# Mutating a minibinder against a hemerythrin-like protein

The target is a hemerythrin-like metal-binding protein from Thermodesulfobacteriota.

Target sequence: MEAILWKPCYCVGHCLIDRQHQELVHLVNFMIQKVSEQCPKPVIDAILIKLINYAERHFTDEEEVMRTINYPELEAHQKEHERLVMEVFNFKDAFDKGKVTKFDLLEFLKDWLLDHVINEDLRLKKYFL

Starting binder sequence: QSSRRRFLLRLFIYRLLRQAIKSEDPEALRELFDIMREFGFNFDDNFGFDYGPYGGDWEEDEELQRLFRELRRAVQARQ

Predicted complex (target, then binder):
């Protein structure tokens, strides 16, 4: 699995949000590295638990930013955040039960982060850039 | 919903600790502890974890503290 390369087009122009997106990319890349090193499952689980925790913090902070700027789609975005968090929890549970592989987990997280977390926030660019 | 997600995260931590206790690979256990410390787990007196906006009182979870003490003993016995 290739590491995620950070691209300038991912930036929305808000310092906190952009730093937190980069940290989420770092956590996924750290997991990719540990899987390639064939680290035991508990190591992968610890990284995933940190990623879940950090994602929850990021969504809370982002929603506060959106509230401060009167973002018109805040309620819809909050619902999307709830779906995204539960997708990770459900995938983690499937991973623990042996229903998906560590490579399935990495593919899921890459798409989850790039196609949903970062991509949904690109609509914020016009408020900061 | 935040109570449900907090409960699920606590269950994931229990599973993590139980699997780590069963590990017989001391290098894997050392790496796990290093990663857990980097991620904000506290091992000094009692098991703790700073969980962002959903942070709970992990020190009041007796099962979690029992699993952590058991893990520490397992690591010590393998040195």
């Amino acid at each position: 699995m290739e590491a995620i390369l950070w691209k300038p087009c991912y930036c929305v122009g808000h310092c906190l949000i952009d730093r937190q997106h980069q940290e989420l990319v770092h956590l996924v890349n750290f997991m990719i590295q540990k899987v390639s090193e064939q680290c035991p499952k508990p190591v992968i689980d610890a990284i995933l638990i940190k990623l879940i925790n950090y994602a929850e913090r990021h969504f809370t902070d982002e929603e506060e930013v959106m509230r401060t700027i009167n973002y018109p789609e805040l309620e819809a975005h909050q619902k999307e955040h709830e779906r995204l968090v539960m997708e990770v929890f459900n995938f983690k549970d499937a991973f623990d039960k042996g229903k998906v592989t560590k490579f399935d987990l990495l593919e899921f997280l890459k798409d989850w982060l790039l196609d949903h977390v970062i991509n949904e926030d690109l609509r914020l660019k016009k408020y900061f850039l | 919903q935040s109570s449900r997600r907090r409960f699920l995260l606590r269950l994931f931590i229990y599973r993590l600790l139980r699997q780590a206790i069963k590990s017989e690979d001391p290098e894997a256990l050392r790496e796990l502890f290093d990663i857990m410390r980097e991620f904000g787990f506290n091992f000094d007196d009692n098991f703790g974890f700073d969980y962002g906006p959903y942070g709970g009182d992990w020190e009041e979870d007796e099962e979690l503290q029992r699993l952590f003490r058991e893990l520490r003993r397992a690591v010590q016995a393998r040195q």

However plausible, the structures and binding effects described here are computed predictions, not measurements.

## The helices and the loop near target N53

The first step mutates L to M at position 16, in helix 1, where the leucine rests against target P42, A46 and I49. With this mutation, the target is predicted to be held far more tightly. M16 keeps those partners and adds target D45, while binder A20 settles against target P42. The longer, flexible side chain probably fits this surface better. M16 joins the parent sequence, the best design so far, on which each step builds.

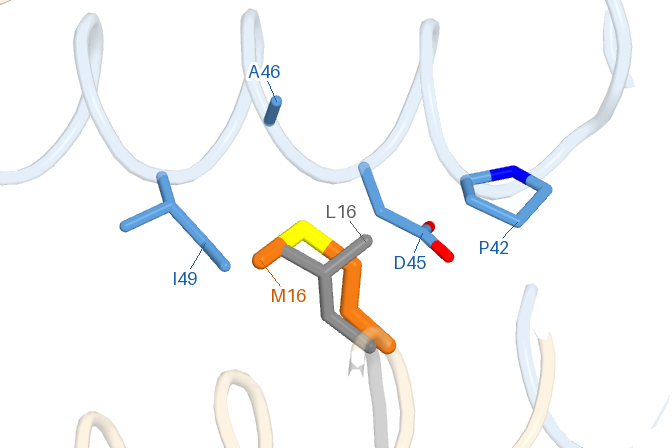
L to M at position 16, with the old side chain gray, the new one orange, and target P42, D45, A46 and I49 blue. These views use one predicted model apiece and draw its polar contacts as dashes; the text counts only contacts that most of the models share.

Next come P to I at position 26, a helix 2 site without lasting target contact, and Y to F at position 51, a loop residue lying against target N53. As modeled, the pair appears to impair binding severely. I26 stays off the target, F51 only grazes N53, and binder L9 loses target I49. The tyrosine hydroxyl or the proline's backbone constraint may matter, but their effects cannot be separated.

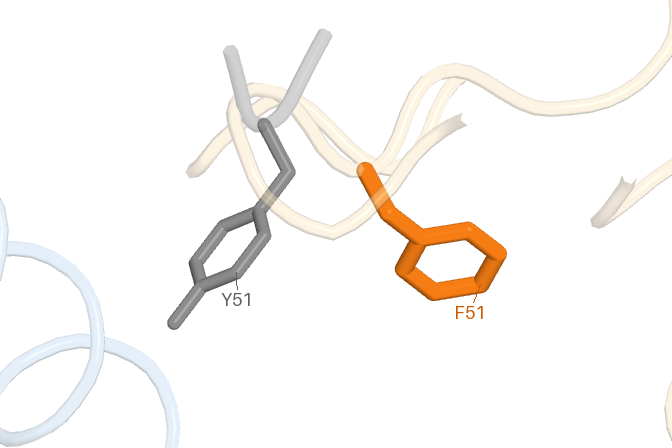
Y to F at position 51, with the old binder overlaid on the new pose.

In helix 2, I to A at position 35 trims a side chain touching target F30 and V43. When it is applied, binding is expected to weaken sharply. A35 retains V43 but loses F30, and the binder shifts, taking its R5 away from target M86 and F89. Hydrophobic bulk here likely helps set the binder's orientation.

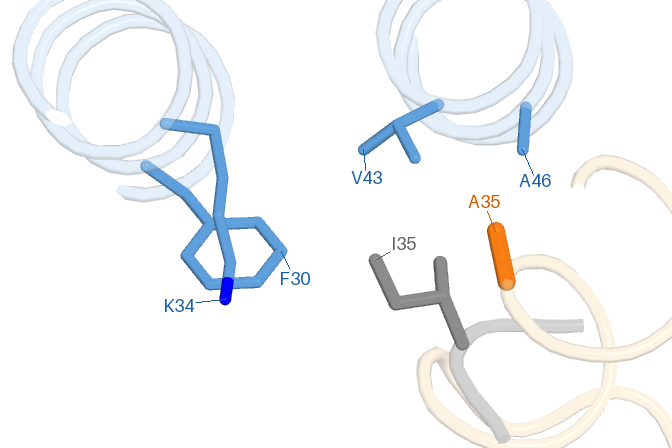
I to A at position 35, beside target F30, K34, V43 and A46.

This step looks at A to V at position 20, where helix 1 meets target P42. The predicted call is much reduced binding. V20 lies against target D45 instead, and the displaced binder's R5 and L8 both leave target F89. A branched side chain may be awkward in a space that suits alanine.

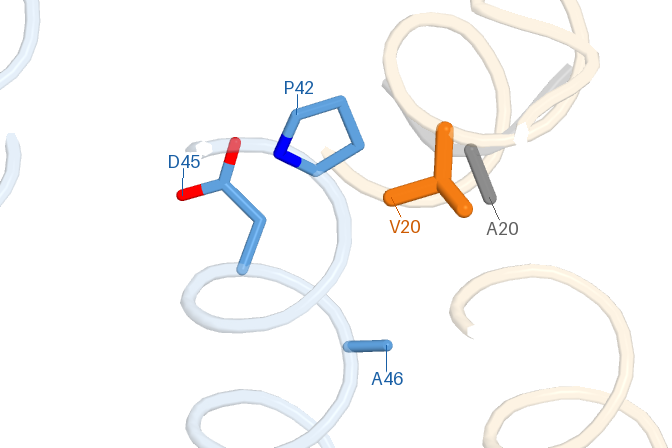
A to V at position 20 near target P42, D45 and A46, with the old binder overlaid on the new pose.

## The N-terminus and the helical faces

At the binder's tip, Q to I at position 1 replaces a residue that only brushes target E82. The variant is predicted to bring no real gain or loss. I1 reaches target E56, but a contact from a presumably mobile chain end may be worth little. The parent sequence keeps Q1.

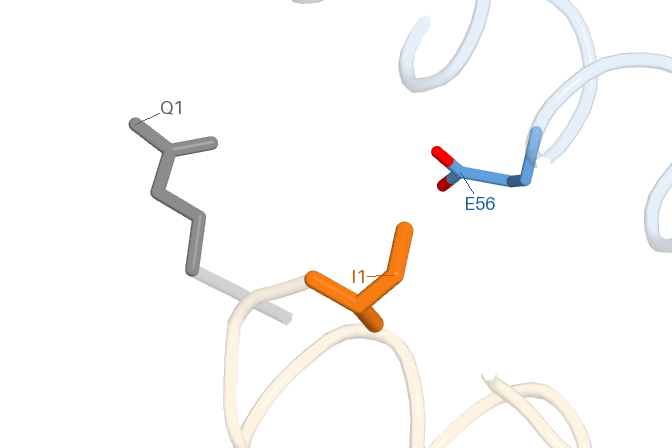
Q to I at position 1 near target E56, with the old binder overlaid on the new pose.

Two helix 1 mutations follow: F to A at position 12, which touches target I49, F89 and K92, and Q to D at position 19, which touches target K41 and P42. Per the model, affinity probably changes little. A12 loses F89, D19 disengages, and binder R15 loses its salt bridge to target D93. New contacts from binder L8 and L9 to target M86 and N53, respectively, may compensate. Neither mutation is kept.

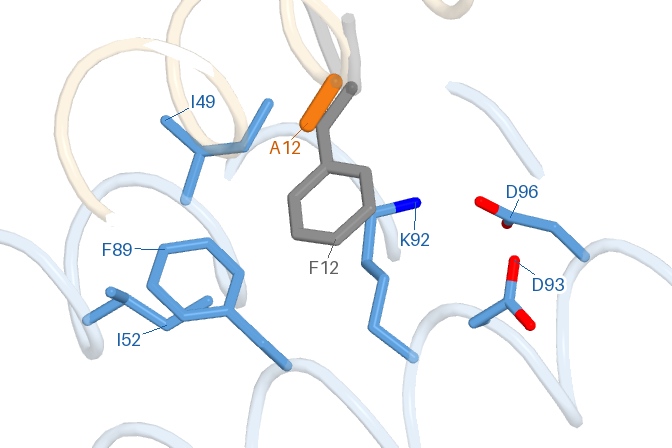
F to A at position 12, facing target I49, I52, F89 and K92.

F to E at position 39 puts a charge where a helix 2 ring nestles among target L27, F30, A46, I47 and K50. Should it be adopted, the target is expected to be held more weakly. Binder E39 and E38 both form salt bridges to K50, but position 39 gives up its nonpolar partners. Charge pairing apparently cannot repay the lost hydrophobic burial.

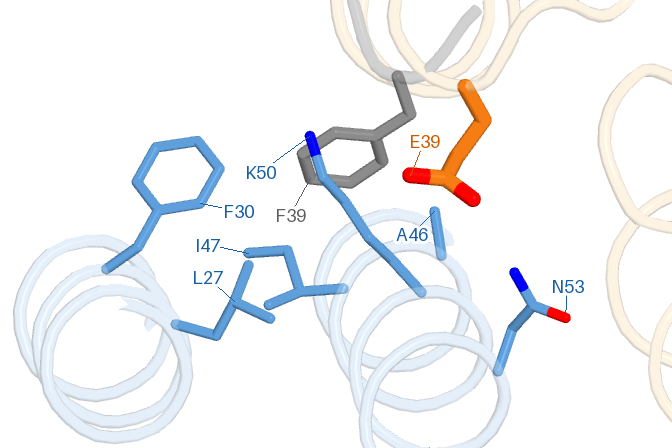
F to E at position 39, among target L27, F30, A46, I47 and K50.

R to Q at position 5 replaces a helix 1 arginine that forms a salt bridge with target E56 and lies along V85, M86 and F89. The modeled mutation appears to impair binding. Q5 retains only V85 and F89, suggesting that arginine's charge, reach or both are useful here.

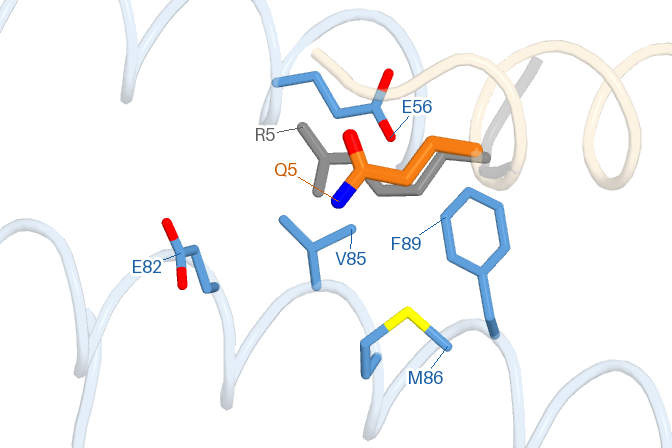
R to Q at position 5, beside target E56, V85, M86 and F89.

Q to S at position 1 shortens the terminal residue that skims target E82. With it applied, predicted binding should remain about the same. S1 makes the same glancing contact, consistent with a peripheral site, and the parent sequence stands.

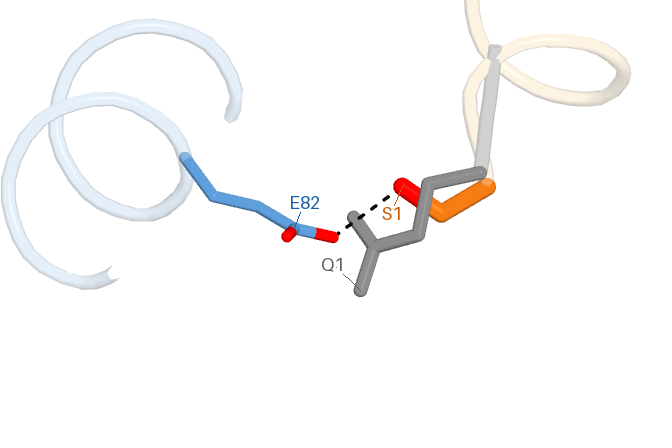
Q to S at position 1, near target E82.

## Around target K50, P42 and F89

This step pairs F to L at position 39, in the target patch around F30 and K50, with F to S at position 49, a loop residue against target N53. The predicted call is essentially unchanged binding. L39 loses target L27 but keeps the rest of the patch and adds a backbone hydrogen bond to K50, while S49 leaves the interface. Leucine seems to preserve the nonpolar packing that glutamate gives up, though gains and losses may be cancelling. The pair is not kept.

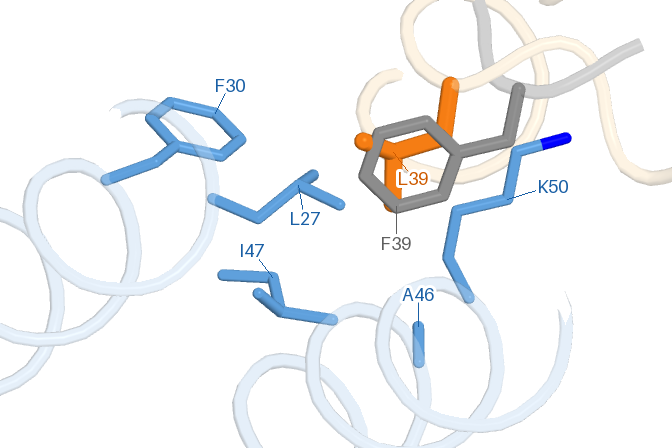
F to L at position 39, among target L27, F30, A46, I47 and K50.

A to S at position 20 and L to E at position 32 alter a residue in each helix, both touching target P42. This variant is one to drop, with far worse predicted binding. E32 still meets P42, but S20 only grazes target D45, and the binder shifts. Polar groups may suit the proline's nonpolar ring poorly, although neither mutation can be blamed alone.

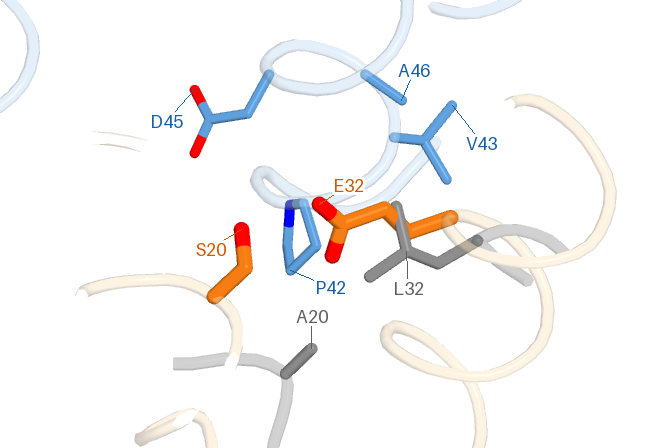
L to E at position 32 and A to S at position 20, around target P42, V43, D45 and A46.

Next, L to R at position 8, a helix 1 site against target F89, accompanies F to L at position 39, in the patch around target F30 and K50. Per the model, the pair probably boosts affinity. R8 keeps F89 and adds a hydrogen bond to target N90 and a salt bridge to D93. L39 again makes its backbone hydrogen bond to K50. Arginine plausibly covers the ring with its stem while its tip reaches polar partners, but neither mutation is tested alone. Both enter the parent sequence.

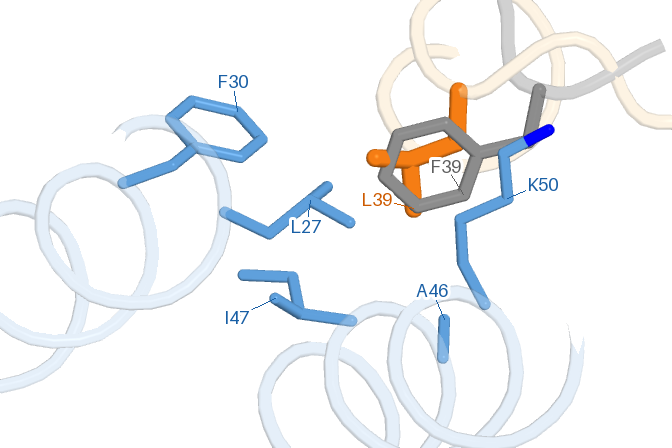
F to L at position 39, with target L27, F30, A46, I47 and K50.

## The glycine-rich loop and the N-terminal edge

A to V at position 20, against target P42, now comes with G to Y at position 52, a loop residue lightly touching target N53 and R57. Should both be adopted, the target is predicted to be held more weakly. V20 keeps P42 this time. Y52 lies against target R57 and T60, with a hydrogen bond to D61 and a backbone one to N53. These contacts do not explain the decline; valine's bulk or the loss of glycine's flexibility might.

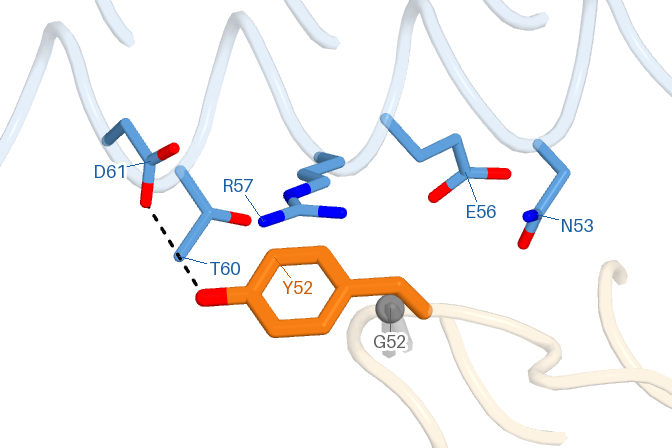
G to Y at position 52, beside target N53, R57, T60 and D61.

G to P at position 55 stiffens a loop site with no persistent target partner. In the model, it appears to leave binding largely unaffected. P55 also stays clear, though binder F49 picks up target K50. The loop seems to tolerate proline without benefiting, so G55 stays.

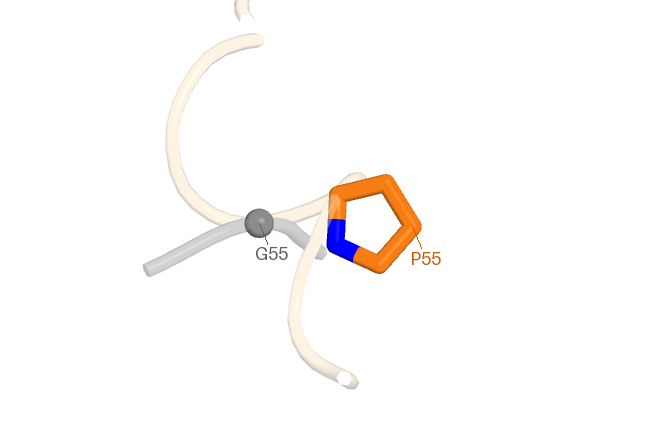
G to P at position 55, with no target residue near enough to show.

Q to S at position 1 and S to R at position 2 change the entrance to helix 1, where neither residue now holds a target contact. When both are applied, binding is expected to persist much as before. S1 remains free and R2 merely brushes target T60, probably too lightly to matter. Neither is retained.

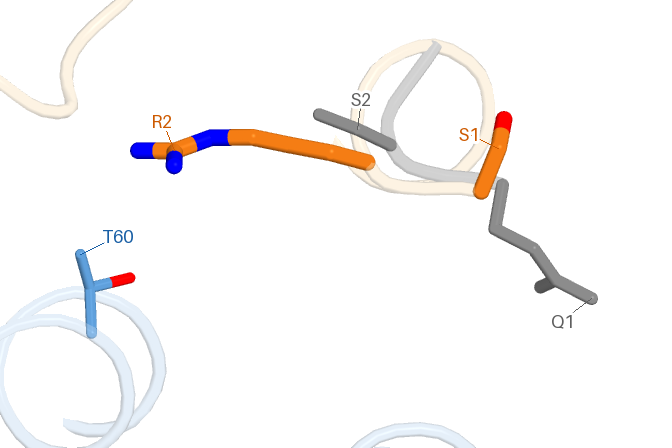
S to R at position 2 and Q to S at position 1, with target T60.

This step looks at S to R at position 2 alone, again replacing a serine that sits off the target. The predicted call is no appreciable effect on binding. R2 again skims target T60, and binder F49 gains target K50. Added charge seems to offer little without a partner, and S2 stays.

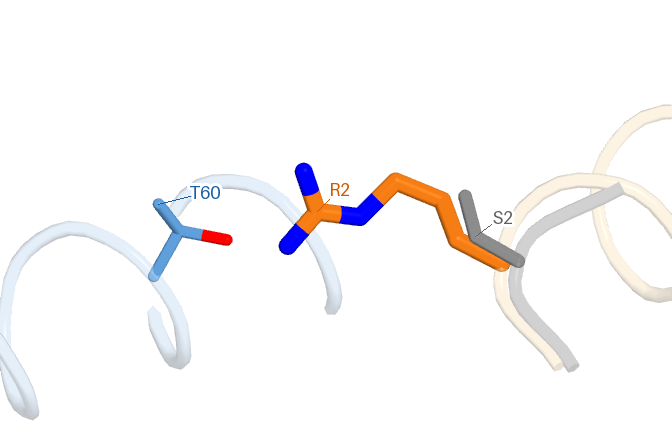
S to R at position 2, near target T60.

## Helix 1 opposite target A46

M to I at position 16 puts a branched residue where methionine spans target P42, D45, A46 and I49. The variant is dropped, as it is predicted to bind far worse. I16 trades P42 and A46 for target K92, the binder shifts, and its R8 loses the links to target N90 and D93. Branching close to the backbone probably fits poorly, so hydrophobicity alone seems insufficient.

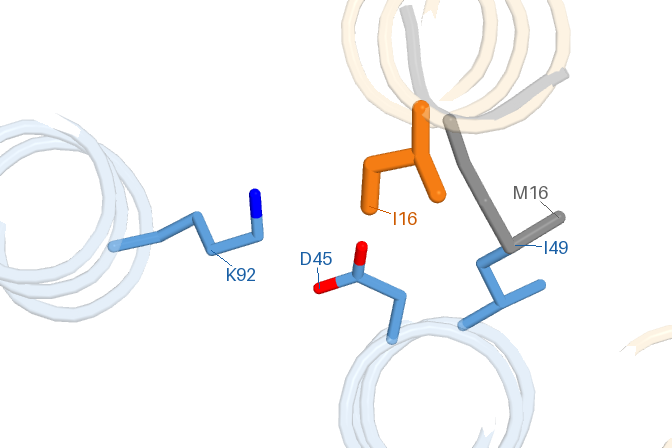
M to I at position 16 near target D45, I49 and K92, with the old binder overlaid on the new pose.

M to S at position 16 swaps the same methionine, lying across target P42, D45, A46 and I49, for a small polar residue. Per the model, it probably lowers affinity greatly. S16 makes only faint contact with target D45, I49 and K92, and binder F49 loses target N53. Serine likely leaves methionine's space unfilled.

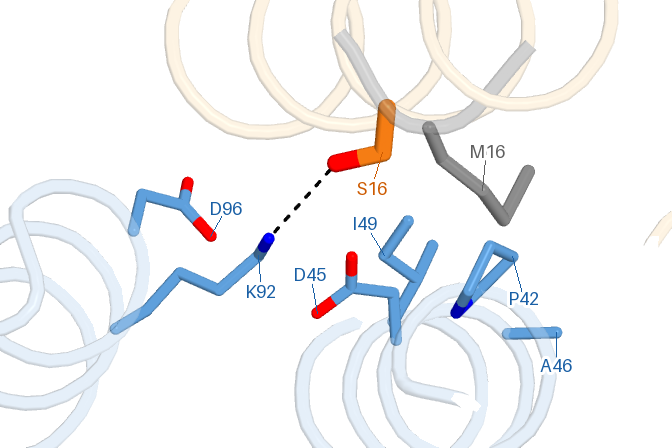
M to S at position 16, facing target P42, D45, A46, I49 and K92.

## The whole interface

The best design carries L to R at position 8, L to M at position 16 and F to L at position 39. It is predicted to bind far better than the start, with a confidently modeled interface.

Final binder sequence: QSSRRRFRLRLFIYRMLRQAIKSEDPEALRELFDIMRELGFNFDDNFGFDYGPYGGDWEEDEELQRLFRELRRAVQARQ

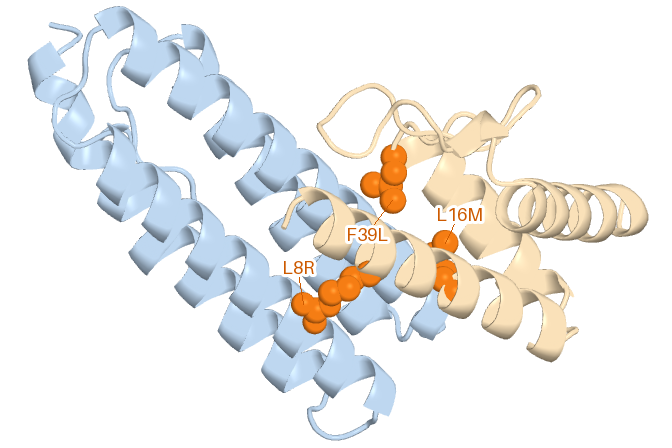
The final complex, with the target pale blue, the binder pale orange, and side chains that differ from the start as orange spheres.

The predictions favor a closely fitted nonpolar center. Binder position 16 prefers long, unbranched methionine to leucine, isoleucine or serine across target P42, A46 and I49. Position 35 needs hydrophobic bulk against target F30, and position 39 suits leucine or phenylalanine beside target I47. Small A20 and nonpolar L32 on the binder are best kept against target P42, though the evidence for L32 comes from a paired mutation.

Around target F89, the predictions favor long, positively charged side chains: binder R5 paired with target E56 and, alongside L39, binder R8 reaching target N90 and D93. They argue against shrinking position 16 or 35, placing valine at 20, or exchanging hydrophobic packing at 39 for a salt bridge. The mutations tried at binder positions 1, 2 and 55 make little predicted difference.